Biochemist: The target is ureidoglycolate dehydrogenase from Planococcaceae.

Target sequence: MATLKIKSEQLEQLIAECLVESGISLEHASIVADVLAFADKRGVKSHGIMRLQHYIDRIQKGGINKDARITIEAVNDVIVKVDGDNGLGHAVAKIAMNEAISISKEKGIGVSIASNSSHSGALGYYADQAAREGVIGITFAQADALVAPYGARSAFLGANPLAVGIPHEDRPIVLDMSTSHVAFGKVMIEKERGNKIPMDWGLDEHGVPTDDPAKVKALQPMGGAKGYGLAILVDVLSGILSGGQFGKHIKPMYGDLKENRGLGQFFLAINPEFFVGQEYFLGMMKQFVEELHACEPAPGHTKVYVPGERSIENQMKAKVEGIEIEEDMYEFLTGKKRVNNNTACK

Starting binder sequence: MEDEMDELEKKFTWFKSKELRDLFKSPDADEEKKKRINRELAVIIKAIASGDKNLKLLILDIKRIIKDYKLNKKVKKALKKLLKFLEEELKKE

The predicted pose of the binder on its target:
């Protein structure tokens, strides 16, 4: 497939233009563009620009409220509720994390619980957002029921990602991972290539591990019972705690595009200043990272990485060389035919 | 804010002043609609005043606002003048 390179600022502008053309406010469109470009320049293409068509389709069909009015209600000094008004999850999440961060700067800890939301892209964005503000950010989001509970035969839980951002000098530590062993999209890629997959990725229709991507009916949790336990936590904190749904009751991303998904999101910000102080915290983080990097690599490894380091390396390459996107995607962004005629043009 | 409006007036001489200020003073909308329209307009004015050169995006957003809101006659006329000005500036690029 033919590709081209584009500067991050140019990509963000083109994304925002498409969203405003679809009826999204400039403010929300700018947030979504920032989140999508973040994913692409950090090498998380599954949550970058390739998702834009889906969001536009949902907006056009009514599954995302283009006129969303996101509101914030204080529960007490440390907890806020954010009503996403069924808007774009990126805008809801950005605002909700900002609220948690702001509270943590005043009170030491801030919790923001969002409801009536939608897919929010790469959770690492919001974790990074908190870390750049000097606080620890923790967030969870719900996903389609594609993962079997450990010991179960069929899918019930989502990939249920979690992300943590930790302040460190001028480079945040960002953990952003699903609780499934792999993404479903990676199974589909190997299927298309005609390759076998590792036995710990998926289960067939009988709940048996399989190396045949065509037979996969459910994903396996990472580390078996460990990922399963984390996936439960995600549904509890993001779904149940927000008044939303869990497991198989979550409306699928690629299901009825006319329906609001009603997703829940959880955000926690922890301010080190209220514990050991910011200076001490950053000093110990520096020592911690230096000692991790000083560990002798095992055979087959060139260095010991800290979470987020490879993503930042990708971002630095993207800053110099631009972001690689498919030519078809560039035509979509710059030509209105694909945005407005996708289903009609076949 | 008023400071952003003053900078805009200095920068774009045909945007003197009362027509543009009228964008914020008298929409015929109910109270919630007024707040929403004023927030949308403030975002645009702030972007213009700050020297944001993404003219195409601003043009698209003004068109969306005109389409999505029932604006009073003065506000709509002012927005159409701004739109035409920005469209002419975009052609120079």
């Amino acid at each position: 497939m033919a590709t081209l390179k584009i500067k991050s600022e140019q990509l963000e502008q083109l994304i925002a233009e498409c969203l405003v053309e679809s009826g999204i406010s400039l403010e929300h469109a700018s947030i979504v563009a920032d989140v999508l470009a973040f994913a692409d320049k950090r090498g998380v293409k599954s949550h970058g620009i390739m998702r834009l068509q889906h969001y536009i389709d949902r907006i056009q069909k009514g599954g995302i409220n283009k006129d969303a009015r996101i509101t914030i209600e204080a529960v007490n000094d440390v907890i806020v509720k954010v009503d996403g008004d069924n808007g774009l999850g990126h805008a809801v999440a950005k605002i909700a994390m900002n609220e948690a961060i702001s509270i943590s700067k005043e009170k030491g800890i801030g919790v923001s619980i969002a409801s009536n939301s939608s897919h929010s892209g790469a959770l690492g964005y919001y974790a990074d957002q908190a870390a750049r503000e000097g606080v620890i950010g923790i967030t969870f989001a719900q996903a389609d029921a594609l993962v079997a509970p450990y010991g179960a035969r069929s899918a019930f839980l989502g990939a249920n990602p979690l992300a943590v951002g930790i302040p460190h000098e001028d480079r945040p530590i960002v953990l952003d991972m699903s609780t499934s062993h792999v993404a479903f999209g990676k199974v589909m890629i190997e299927k298309e290539r005609g390759n076998k997959i590792p036995m710990d990725w998926g289960l067939d229709e009988h709940g048996v591990p399989t190396d045949d991507p065509a037979k996969v009916k459910a994903l396996q949790p990472m580390g078996g019972a460990k990922g399963y336990g984390l996936a439960i936590l995600v549904d509890v904190l993001s779904g149940i705690l927000s008044g939303g749904q869990f497991g198989k009751h979550i409306k699928p991303m690629y299901g009825d595009l006319k329906e609001n998904r009603g997703l829940g999101q959880f955000f926690l910000a922890i301010n080190p200043e209220f514990f050991v102080g910011q200076e001490y915290f950053l000093g110990m983080m520096k020592q911690f990272v230096e000692e991790l990097h000083a560990c002798e690599p095992a055979p087959g490894h060139t260095k010991v990485y800290v979470p987020g380091e490879r993503s930042i390396e990708n971002q630095m390459k993207a800053k110099v060389e631009g972001i690689e996107i498919e030519e078809d995607m560039y035509e979509f962004l710059t030509g209105k035919k694909r945005v407005n005629n996708n289903t009609a043009c076949k | 804010m008023e400071d952003e409006m003053d900078e805009l007036e200095k920068k774009f001489t045909w945007f003197k002043s009362k027509e543009l200020r009228d964008l914020f003073k008298s929409p015929d909308a109910d109270e919630e609609k007024k707040k929403r329209i004023n927030r949308e307009l403030a975002v645009i004015i702030k972007a213009i005043a700050s020297g944001d050169k993404n003219l195409k995006l601003l043009i698209l957003d003004i068109k969306r606002i005109i389409k999505d809101y029932k604006l009073n006659k003065k506000v709509k006329k002012a927005l159409k003048k701004l739109l035409k000005f920005l469209e002419e500036e975009l052609k120079k690029e």

Structural biologist: Every structure, gain, loss and neutral result here is computed, not measured.

Biochemist: What does L60F do in the binder's fourth helix?

Structural biologist: It ranks far worse than the starting design, our first reference. Binder L60 lies against target E17 and E21, whereas the mutant has no reliable placement. A rigid ring may not fit there.

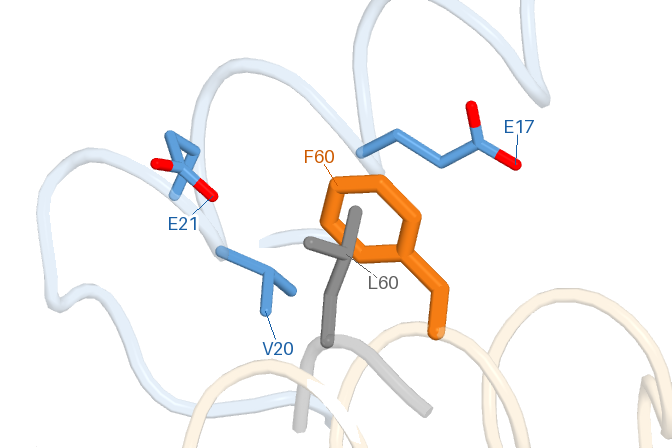
L60F, with the old side chain gray, the new one orange, and target E17, V20 and E21 blue. The close-ups each come from a single predicted structure, whose polar contacts are dashed; only those that persist from model to model count as bonds in the text.

Biochemist: And L57W with D61F, on the same helix?

Structural biologist: A large predicted loss. Binder L57 nestles among target A16, E17, V20 and L26, and binder D61 also meets L26. Two aromatics could crowd this patch, though the mutant's pose is too uncertain to tell.

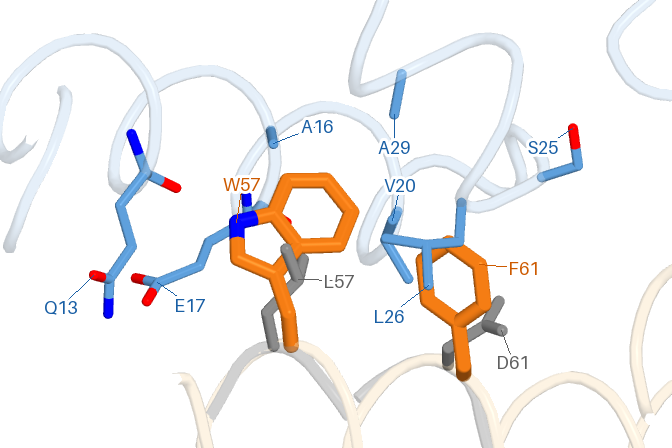
L57W and D61F overlaid on the reference pose, with target A16, E17, V20 and L26.

Biochemist: What about K34A in helix three with K56R in helix four?

Structural biologist: That mutant ranks better and becomes the reference. Position 34 has no lasting target contact either way, while R56 keeps lysine's packing and salt bridge with target E17. Arginine's broad charged group may pair better with glutamate, but the contacts don't explain the gain or separate the edits.

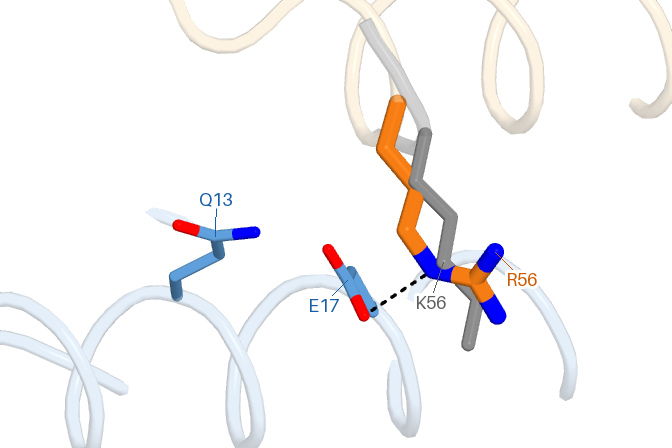
K56R beside target Q13 and E17.

Biochemist: How do V43F in helix three and N54T in the following loop fare?

Structural biologist: They give a predicted gain, and both carry forward. Binder V43 touches target L26; F43 reaches E27 too. T54 stays against target Q13, though without asparagine's hydrogen bond in this model. The ring's wider coverage may help, but neither edit is tested alone.

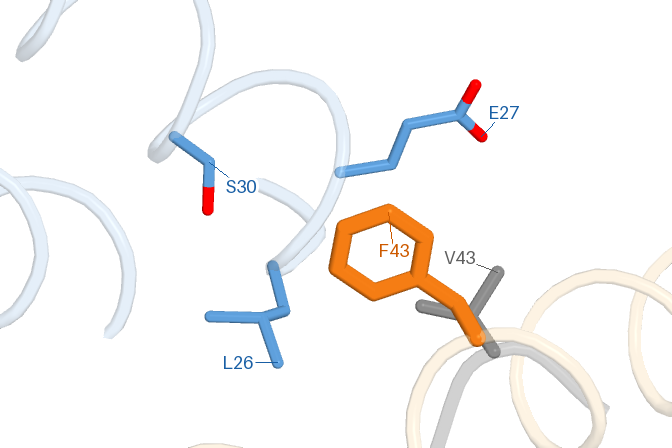
V43F with target L26, E27 and S30.

Biochemist: What happens with I44Q and L60Q?

Structural biologist: The calculation strongly disfavors them and cannot place the binder confidently. Binder I44 has no consistent target contact, while L60 rests on target E17 and E21. Polar replacements might weaken that packing or the binder's own fold.

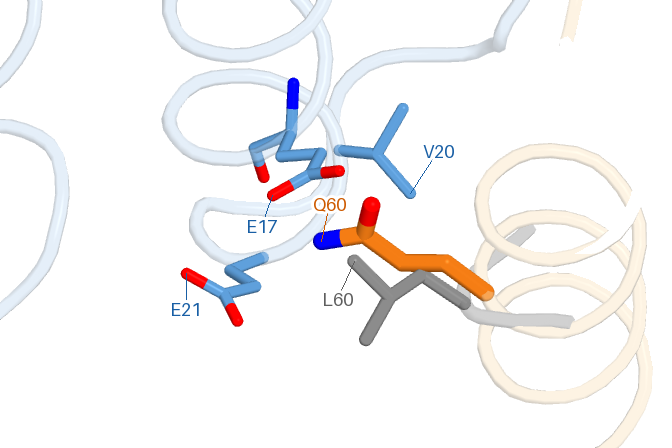
L60Q overlaid on the reference pose, with target E17, V20 and E21.

Biochemist: And K53R, in the loop?

Structural biologist: It ranks far worse. Binder K53 only grazes target S30, yet the mutant has no dependable pose. So faint a contact doesn't explain the result.

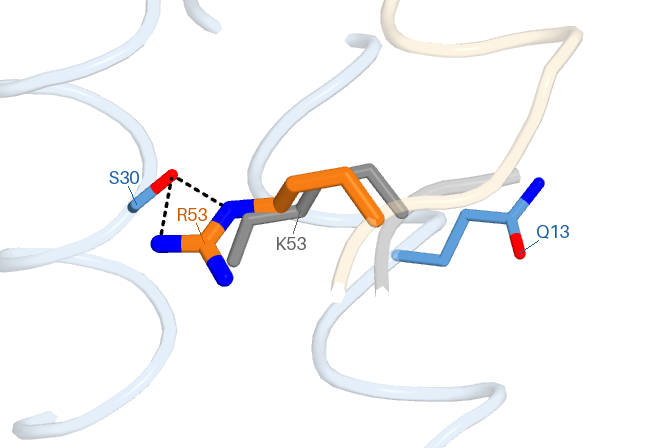
K53R with target Q13 and S30.

Biochemist: What does R64V do in helix four?

Structural biologist: It brings a large predicted loss. Binder R64 lies along target V20, G23, I24 and S25 and hydrogen-bonds to the I24 backbone. Valine has neither that reach nor a side-chain donor, which may be why the docking becomes uncertain.

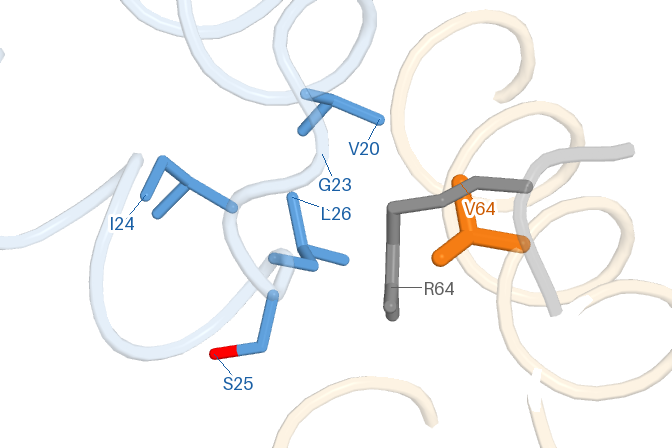
R64V with target V20, G23, I24 and S25.

Biochemist: How about D61F alone?

Structural biologist: Strongly disfavored, with no trustworthy pose. In the reference, binder D61 touches target L26 and hydrogen-bonds to its backbone. Phenylalanine cannot make that bond and is probably too bulky so near the target's main chain.

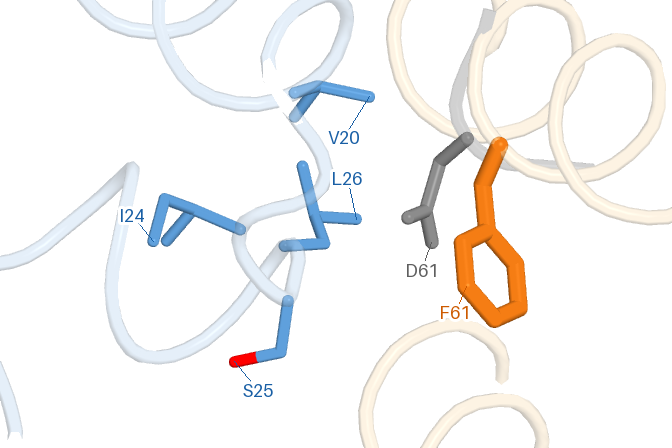
D61F with target V20, I24, S25 and L26.

Biochemist: And D61S?

Structural biologist: This one ranks better and is the new reference. S61 still touches target L26 without the backbone bond, suggesting that small size matters more than that bond. Binder E40 now meets target S25, while binder R64 leaves S25 and adds a hydrogen bond to the target's G23 backbone. Binder K35 also comes near the like-charged target R69.

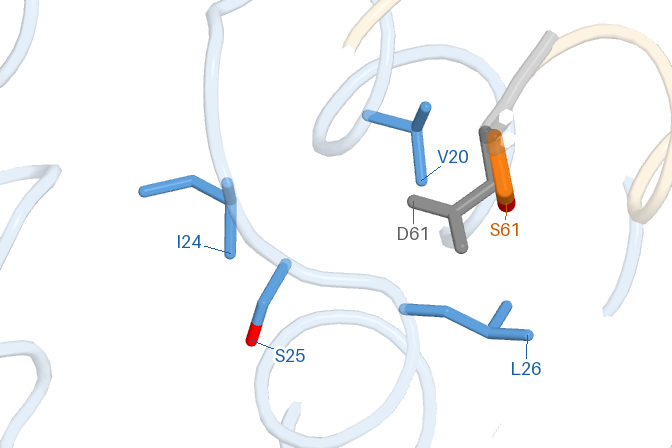
D61S with target V20, I24, S25 and L26.

Biochemist: What comes of E40D with I44F, in helix three?

Structural biologist: A large predicted loss, leaving the binder's placement in doubt. Binder E40 rests on target S25, and I44 just brushes target L26. Aspartate may fall short, or phenylalanine may crowd its neighbors.

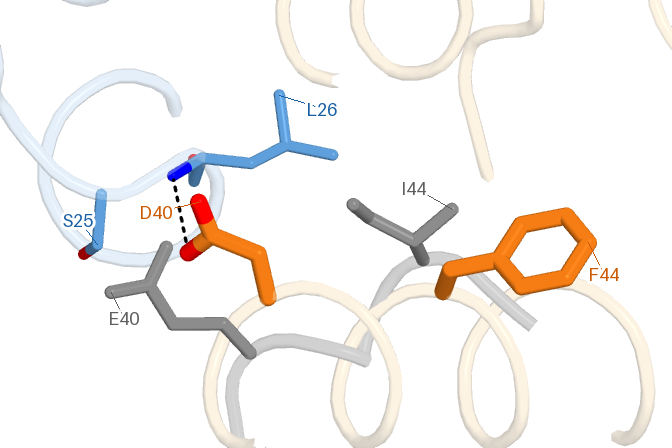
E40D and I44F with target S25 and L26.

Biochemist: And R36K with R56W?

Structural biologist: The pair ranks worse. K36 still touches target D67 but lacks arginine's hydrogen bond to its backbone. W56 stays against target E17 without the salt bridge. Either missing polar interaction could matter, despite new packing between binder I44 and target L26.

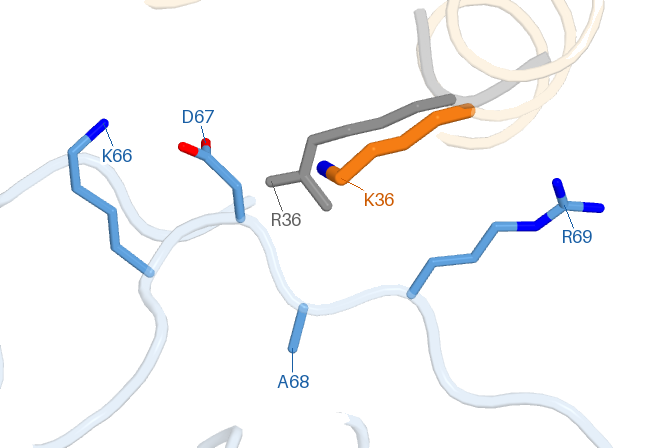
R36K with target K66, D67 and R69.

Biochemist: How does A47K with R64L compare?

Structural biologist: It is heavily disfavored. Binder A47 skims target L26, while K47 finds no steady partner. L64 retains only target V20, giving up the packing and backbone bonds at G23 and I24. The binder shifts, losing its E32 salt bridge to target R69 and its T54 packing on target Q13. Together with R64V, this suggests that a hydrophobic side chain cannot replace that arginine, though A47K may contribute.

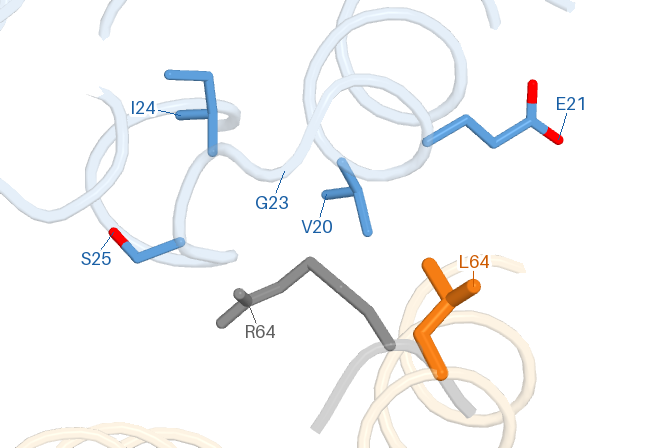
R64L with target V20, G23, I24 and S25.

Biochemist: What about R36H?

Structural biologist: The ranking is essentially unchanged, so the reference keeps arginine. H36 hydrogen-bonds to target D67 in place of the old backbone bond and leans on target R69. Binder Y69 also bonds to D67, and binder K35 no longer sits near target R69. However, binder E32 loses its salt bridge, and binder E40 nears the like-charged D67. These changes may cancel.

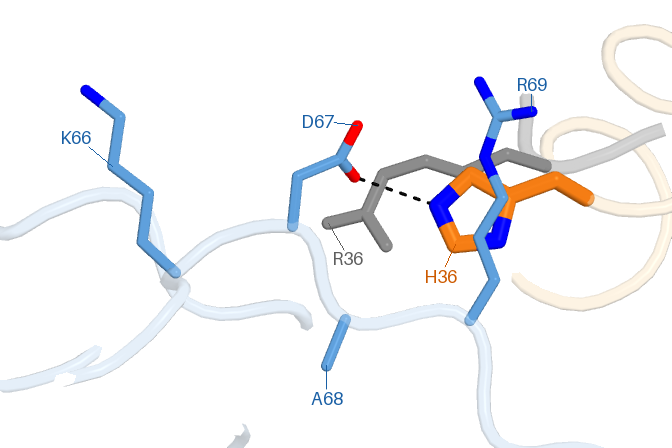
R36H with target K66, D67 and R69.

Biochemist: And K35Q with F43R?

Structural biologist: That is a predicted loss. Q35 removes a positive charge near target R69, but binder R36 approaches it instead. R43 forms a salt bridge with target E27 and abandons L26, while binder R39 loses its own bridge to E27. Binder E40 and S61 also lose their packing on target S25 and L26, respectively. The mutant seems to swap one bridge for another while sacrificing packing.

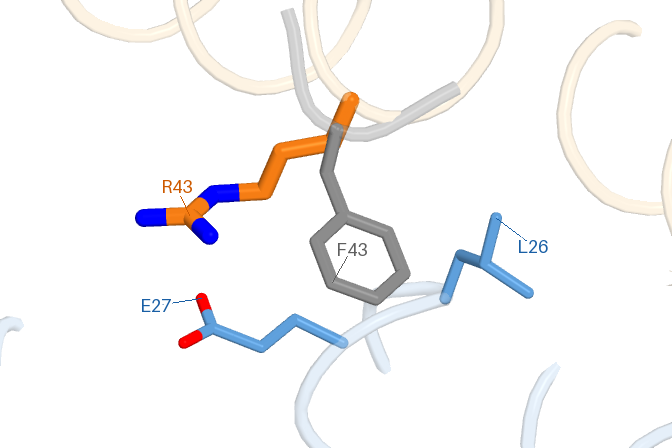
F43R with target L26 and E27.

Biochemist: What do E32W and S61D do together?

Structural biologist: They rank far worse. W32 gives up the salt bridge to target R69 and holds no other contact. D61 regains its bond to the target's L26 backbone, while binder R64 returns to target S25 and loses its G23 bond. Undoing the favored serine probably hurts, and the missing bridge may add to that.

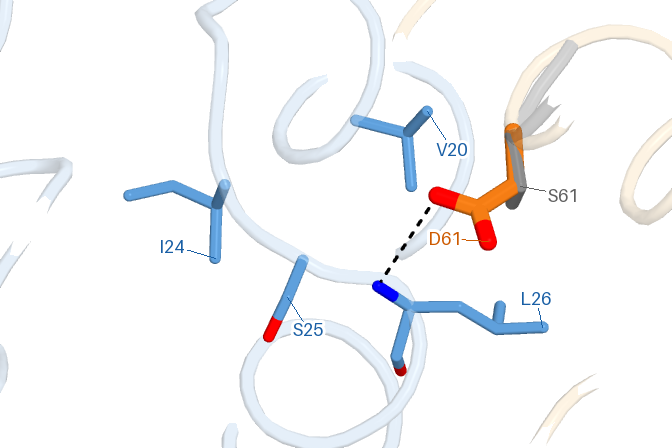
S61D with target V20, I24, S25 and L26.

Biochemist: How about E32I with L57N?

Structural biologist: The predicted loss is large. I32 cannot pair with target R69, and where L57 sits snugly on target A16, E17 and L26, N57 makes only glancing contact with those and Q13. Polar asparagine seems ill suited to a patch offering alanine and leucine, but either edit could be responsible.

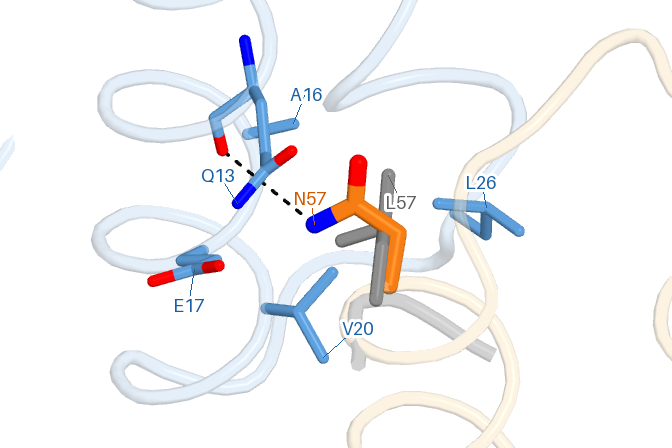
L57N with target Q13, A16, E17 and L26.

Biochemist: And T54N with D68Y?

Structural biologist: The calculation strongly disfavors that mutant. Both T54, in the current reference, and N54 touch and hydrogen-bond to target Q13. Binder D68, in helix four, hardly reaches target G23 and K66, whereas Y68 settles against K66. Binder R36 and R64 add packing on target R69 and S25, respectively. These contacts don't account for the loss.

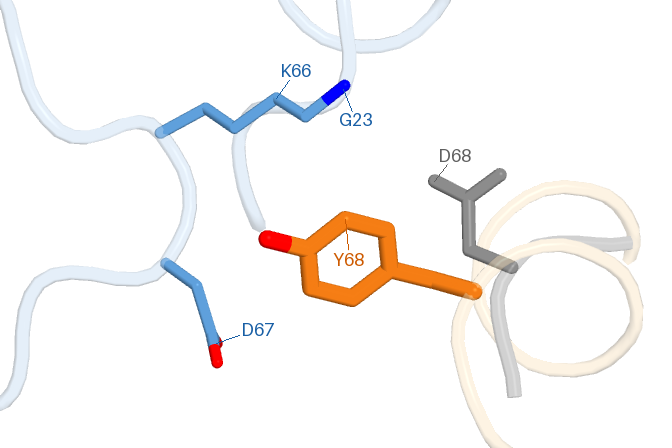
D68Y with target G23, K66 and D67.

Biochemist: Which design is best overall?

Structural biologist: The one carrying K34A, V43F, N54T, K56R and D61S. It ranks far better than the start and has a confidently predicted interface.

Final binder sequence: MEDEMDELEKKFTWFKSKELRDLFKSPDADEEKAKRINRELAFIIKAIASGDKTLRLLILSIKRIIKDYKLNKKVKKALKKLLKFLEEELKKE

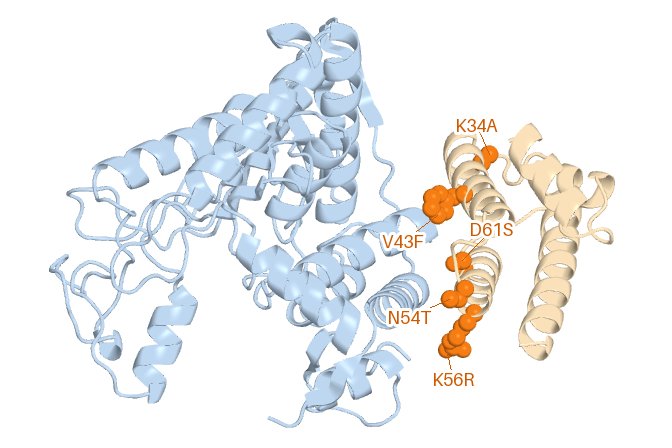
The final complex, with the target pale blue, the binder pale orange and side chains that differ from the start as orange spheres.

Biochemist: So what does this target want from a binder?

Structural biologist: On binder helix four, the predictions favor arginine at 64 to bond with the target's G23 and I24 backbone, and a small serine at 61 beside target L26. They favor leucines at 57, against target A16, E17 and L26, and at 60, against E17, which also pairs with a positive side chain at binder 56.

On helix three, the favored design sets phenylalanine 43 over target L26 and E27. Binder E32 and R39 form salt bridges with target R69 and E27, binder R36 bonds to the target's D67 backbone, and binder E40 meets target S25. Histidine serves about equally at 36. In the loop, binder T54 engages target Q13.

The predictions argue against phenylalanine at 60 or 61, short hydrophobic residues at 64 and arginine at 53. Less certainly, because those edits come in pairs, they disfavor polar replacements at 43, 57 or 60 and removing the charge at 32 or 56.